The starting design is an 88-residue helical minibinder that lays its first helix against a peptidoglycan-binding domain-containing protein from an unclassified Streptomyces.

Target sequence, possibly one domain of the protein: MRTTPSAAPSEPTAGTPTTTDAPPAAGQHSGSPSTTPPAPASPTAPSEKRTLRRHDTGPEVVDLQRRLAQLGLWSLPLRGRYDRHLDDAAQRFQAKYGVRGDPPGVYGPATRQRLESLTS

Starting binder: NYRDAYYYVAYDFVYEGAKGASDAEKRRIFNDLTSARSVDEFFRKFNDYFRRYKGKTITRAKLERILEAYENPDKFEEGDRLIRELLQ

Here is the predicted structure of the unmutated complex.
């Protein structure tokens, strides 16, 4: 009687993904109330943060994408390019959270303030 | 092969093509599409969803054109045009 079972590759052990699915953002936020203002670096203050919009690129765009991902509104690569998909995601964020001070799809001061208050 | 492109095509499909799907269904469709391990698998899955939600199908060649556009950041606007035509 011959029976030679072919070598079976080891199955991937079912590593339990133990994903804490709805994980509360781990409360590692020890708010850091750094009161000191530091370097008065630049005198141009009023808009210390730029409005971002279609075609912009750079690390500020990556940060926007990352924050939207924290809310489940961005599932695409973090490429740091403000493409149509990011325009759409910003519009959905604005609609979902009632942001009204910026043009649709534009990450201006109102949208930024709301998003940053919801993310880390 | 087309890893990033699967994400962009799946994104557009769930937000433009799968009208009426709940957020949970959109996430499930997105994850299913982006889990494809080959273009053949992506194409079959995409056409099954496309038939269910839009009542039509796409040829393999047309879908590959869209995927190729989304693999090149300089061609994203061409990809946008193609996917909009598809999902109308």
């Amino acid at each position: 009687m011959r029976t030679t079972p072919s070598a079976a590759p080891s199955e991937p052990t079912a590593g339990t993904p133990t994903t804490t699915d709805a994980p509360p953002a781990a409360g590692q936020h020890s708010g850091s109330p750094s009161t000191t203002p530091p370097a008065p670096a630049s005198p141009t203050a009023p808009s210390e943060k730029r409005t971002l919009r279609r075609h912009d690129t750079g690390p500020e765009v990556v940060d926007l994408q990352r924050r939207l991902a924290q809310l489940g509104l961005w599932s695409l690569p973090l490429r740091g390019r403000y493409d149509r998909h990011l325009d759409d995601a910003a519009q959905r964020f604005q609609a979902k959270y009632g942001v009204r001070g910026d043009p649709p799809g534009v990450y201006g001061p109102a949208t930024r303030q709301r998003l940053e208050s919801l993310t880390s | 092969n087309y890893r990033d492109a699967y994400y962009y095509v799946a994104y557009d499909f769930v937000y433009e093509g799968a009208k009426g799907a709940s957020d949970a269904e959109k996430r499930r469709i997105f994850n299913d599409l982006t889990s494809a391990r080959s273009v053949d698998e992506f194409f079959r899955k995409f056409n099954d969803y496309f038939r269910r939600y839009k009542g039509k199908t796409i040829t393999r060649a047309k879908l590959e054109r869209i995927l190729e556009a989304y693999e090149n950041p300089d061609k994203f606007e061409e990809g946008d045009r193609l996917i909009r035509e598809l999902l109308q």

Along binder helix 1, D4, Y7, Y8 and Y11 together cover the target's loop residues L76, P77 and R79 and its helical H85. Binder D12 pairs with target R84 and H85, while Y11 and Y15 reach target R92. From other helices, binder F30 meets target S75, F76 meets target R79, and Y70 and D80 engage target R84. All structures and binding effects described here are computed, not measured.

What happens when the binder receives Y8F? It ranks far lower and is dropped. Y8 nestles among target L76, P77, R79 and H85, whereas the variant cannot be placed reliably. Only a hydroxyl is removed, which suggests that this group matters, though the starting contacts do not show why.

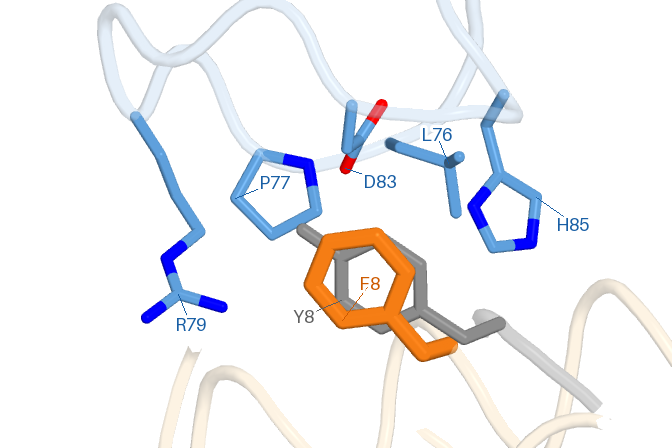
Y8F beside target L76, P77, R79, D83 and H85, with the old side chain gray, the new one orange and target residues blue. These views use one predicted model apiece and draw its polar contacts as dashes; the text goes by what most predictions agree on, which may be fewer bonds.

How do Y15K and I58T fare together? The pair is computed to be strongly unfavorable. Binder Y15 rests against target R92, loop residue I58 has no lasting target contact, and the variant has no dependable pose. Neither mutation can be blamed alone, and neither is kept.

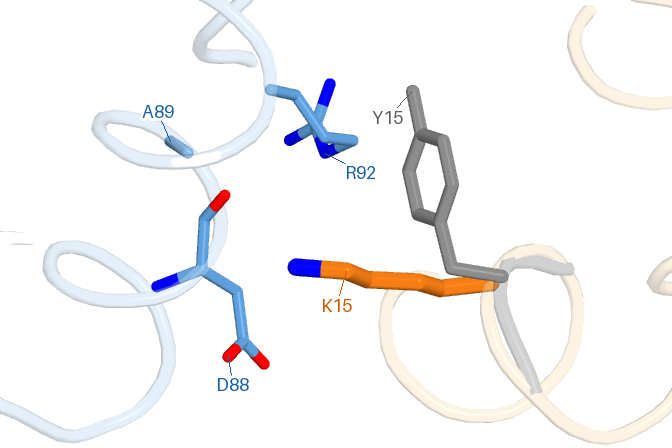
Y15K overlaid on the earlier pose, with target D88, A89 and R92.

What does D12E do? It is predicted to weaken binding greatly, so the starting design stands. D12 forms a salt bridge with target R84 and a hydrogen bond with target H85. Glutamate keeps the charge, so its extra length may be the trouble, but there is no reliable pose to check.

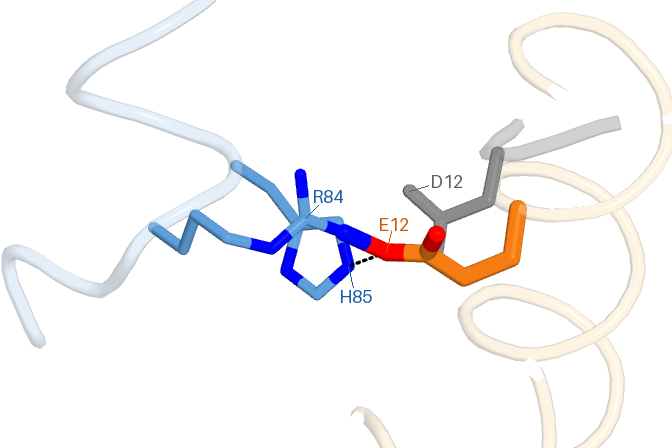
D12E with target R84 and H85.

Where does Y15R rank? Higher, making it the best design so far. Tyrosine's contact with target R92 gives way to two positive charges close together, which does not explain the gain. One possibility is that the long arginine benefits from the target's nearby acidic D88.

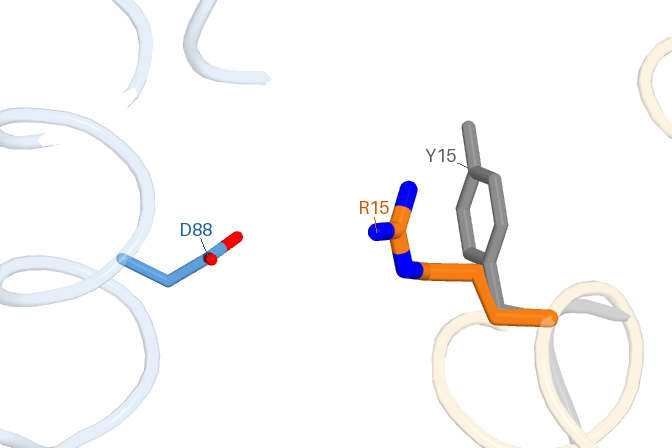
Y15R near target D88, with the old binder overlaid on the new pose.

With R15 carried forward, what comes of D12S plus Y70F? The ranking is about level, and the pair is not adopted. Binder D12 loses its salt bridge to target R84, Y70 loses its hydrogen bonds to target R79 and R84, and neither replacement makes a steady contact. The binder sits differently, however, so this round does not show that those bonds are dispensable in the original pose.

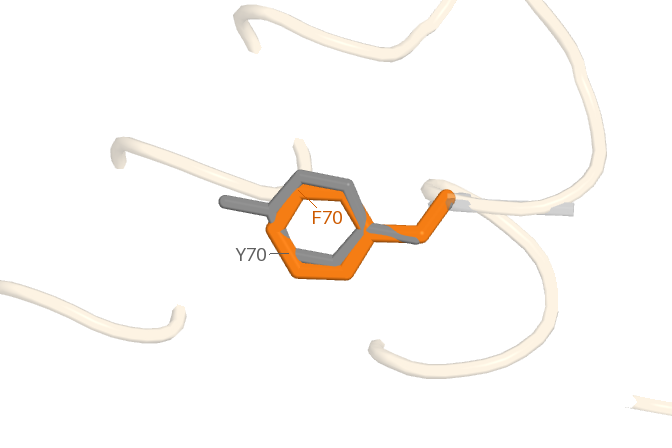
Y70F with the old binder overlaid on the new pose and no target residue near enough to draw.

What about Y8V with P73S? This variant ranks far lower, lacks a trustworthy pose and is set aside. Valine probably cannot span the target's L76, P77, R79 and H85 as tyrosine does. But binder P73, which grazes target R79 and R81, may also shape its own loop, so the causes cannot be separated.

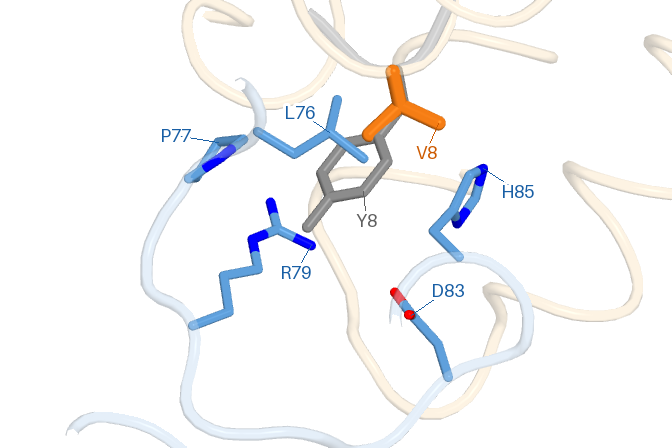
Y8V overlaid on the earlier pose, with target L76, P77, R79, D83 and H85.

How does the binder respond to Y7H and E77A? Together they are predicted to weaken binding and are discarded. H7 still lies against target P77, as Y7 does, while A77 loses the glutamate's faint contact with target H55. Either the smaller ring or the missing charge could be responsible.

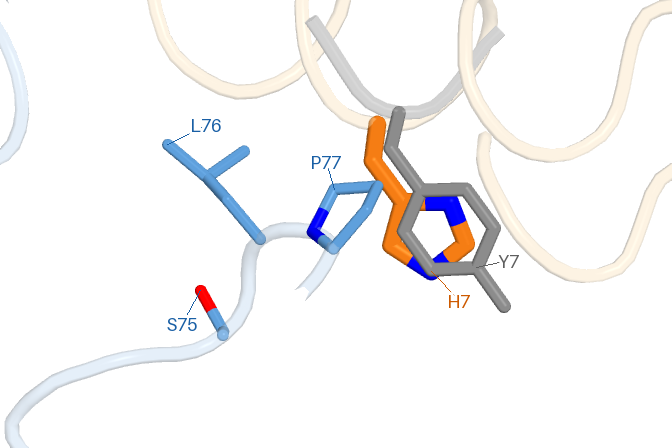
Y7H with target S75, L76 and P77.

What follows from F30A and E77H? The combination is computed to be highly unfavorable and goes no further. It removes the ring that meets target S75 and the acid near target H55, leaving no convincing pose. Either loss could contribute.

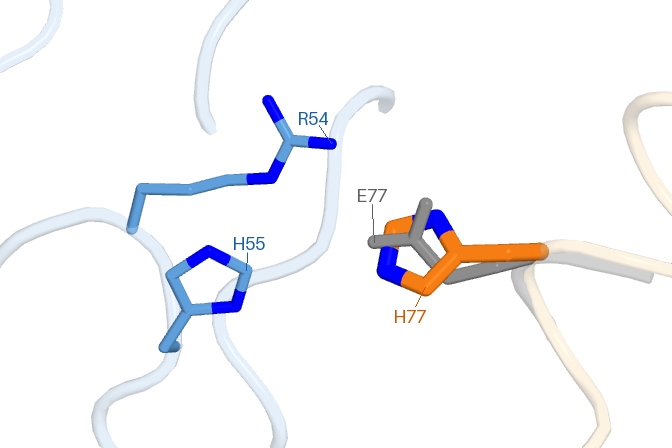
E77H overlaid on the earlier pose, with target R54 and H55.

What does E77Q do alone? It ranks far lower, so E77 stays. The glutamate only brushes target H55, too little to explain why the variant cannot be positioned reliably. Since glutamine is similar in size, charge is a plausible factor, perhaps through longer-range attraction to this arginine-rich site.

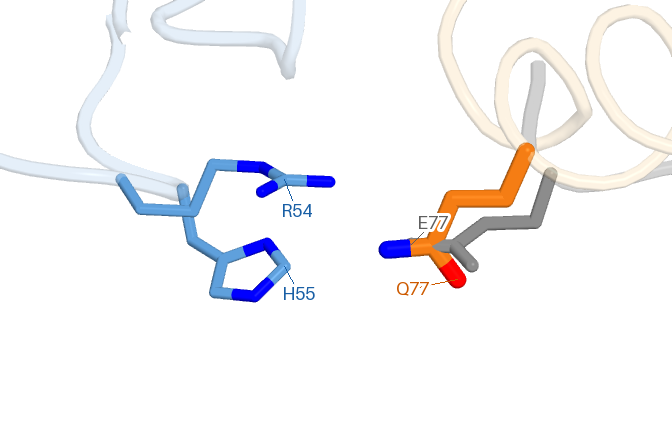
E77Q overlaid on the earlier pose, with target R54 and H55.

And E77K? It is predicted to weaken binding sharply and is rejected. The light contact with target H55 again gives way to an uncertain pose. Every tested variant lacking this acid ranks lower, consistent with a role for its negative charge.

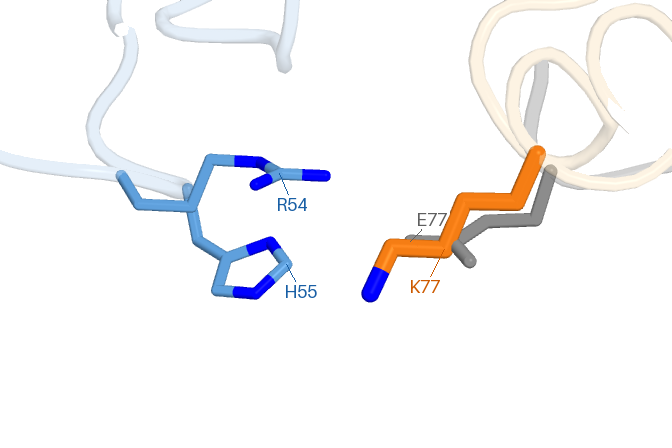
E77K overlaid on the earlier pose, with target R54 and H55.

How does Y8F fare alongside Y11N? The pair ranks far below the best design so far. Binder F8 retains the tyrosine's packing partners, while N11 keeps target L76 but loses target H85. That loss may hurt, but Y8F alone is already very unfavorable in the starting design, so the share due to Y11N is unknown.

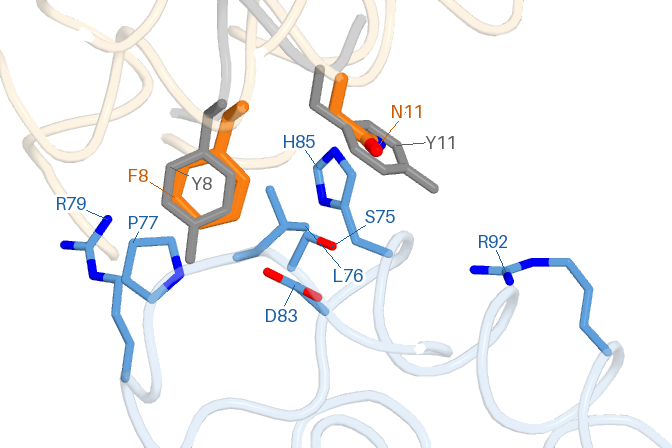
Y8F and Y11N with target S75, L76, P77, R79, D83, H85 and R92.

What is the effect of E71D? It is computed to be roughly neutral, and E71 is retained. The glutamate has a salt bridge and a backbone hydrogen bond with target R79, which the shorter aspartate hardly reaches. Those bonds apparently add little overall.

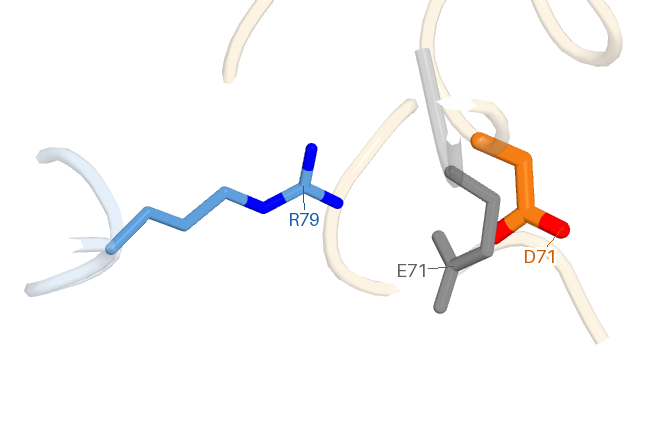
E71D with target R79.

Does F30I change the prediction? Yes, it is computed to be unfavorable, and F30 remains. Phenylalanine leans on target S75, whereas isoleucine makes no persistent contact. The ring's reach probably matters here.

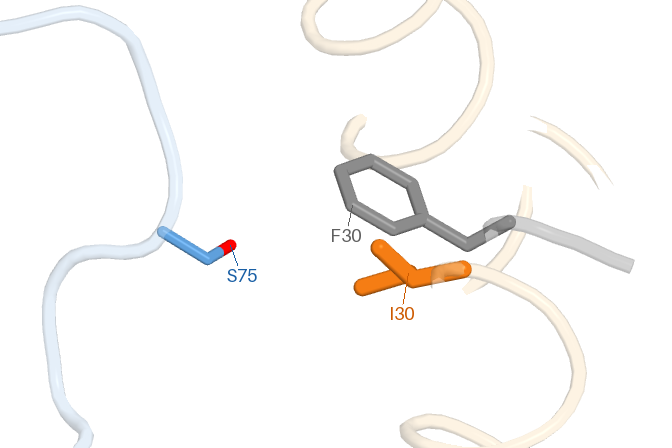
F30I with target S75.

What happens with R84D in the binder? It is predicted to strengthen binding and becomes the best design so far. Binder R84 sits close to a target arginine that is also numbered 84. Aspartate turns this meeting of like charges into a salt bridge, which likely outweighs the loss of binder Y70's hydrogen bond to the same arginine.

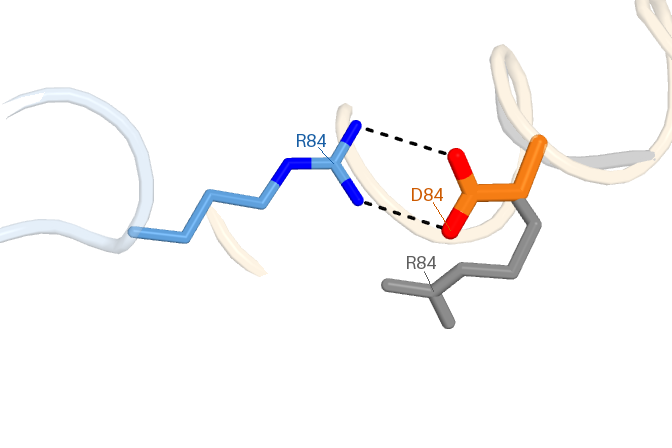
Binder R84D beside target R84, with the old binder overlaid on the new pose.

On that background, where do D48S and F76A rank? Far higher, and both are carried forward. Binder position 48 has no steady target contact before or after. F76 lies against target R79 and D83, while A76 only skims R79. Elsewhere, binder Y8 gains a hydrogen bond to target R79, binder P73 settles against target R79 and R81, and binder E71 loses its salt bridge. Removing the ring may let the interface rearrange around R79, although no round isolates F76A from D48S.

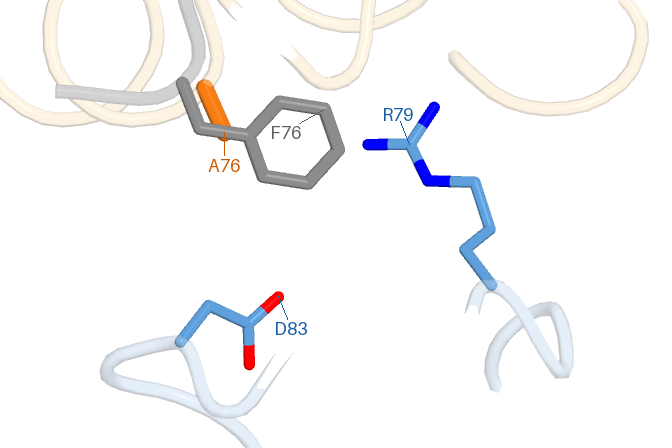
F76A with target R79 and D83.

What does A76N do? Predicted binding is about unchanged, so A76 stays. Asparagine replaces a marginal contact with hydrogen bonds to target R79 and D83. These may only repay the cost of stripping water from the polar groups.

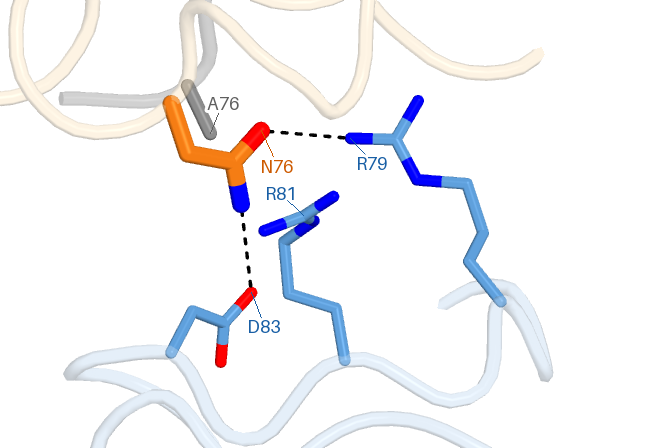
A76N with target R79, R81 and D83.

The best design overall carries Y15R, D48S, F76A and R84D. It ranks far above the start, with a confidently predicted interface.

Final binder: NYRDAYYYVAYDFVREGAKGASDAEKRRIFNDLTSARSVDEFFRKFNSYFRRYKGKTITRAKLERILEAYENPDKAEEGDRLIDELLQ

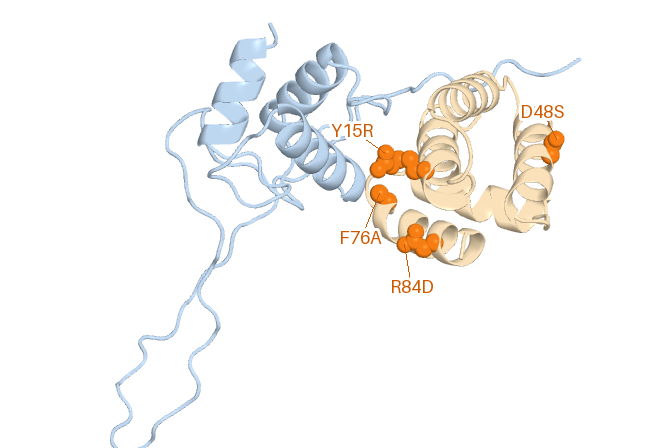
The final complex, with the target pale blue, the binder pale orange and side chains that differ from the start as orange spheres.

The predictions favor a binder that brings aromatic rings to the target's S75 to R79 loop and H85. Tyrosine at binder position 8 and phenylalanine at 30 have the most direct support, while Y7 and Y11 are tested only in paired mutations. Around these rings, acids suit the target's arginines: binder D4 pairs with target R79, binder D74 with target R81, and binder D12, D80 and D84 with target R84. Glutamate is favored at binder position 77 despite its scant contact. Arginine is favored at 15, where it bridges to target D88 in the final model. A small side chain at binder position 76, tested together with S48, accompanies closer contact between binder P73 and the target loop.

The predictions argue against trimming the rings at binder positions 8 and 30, lengthening D12, neutralizing or reversing E77, and placing a positive charge opposite target R84. Extra hydrogen bonds alone do not ensure a higher rank.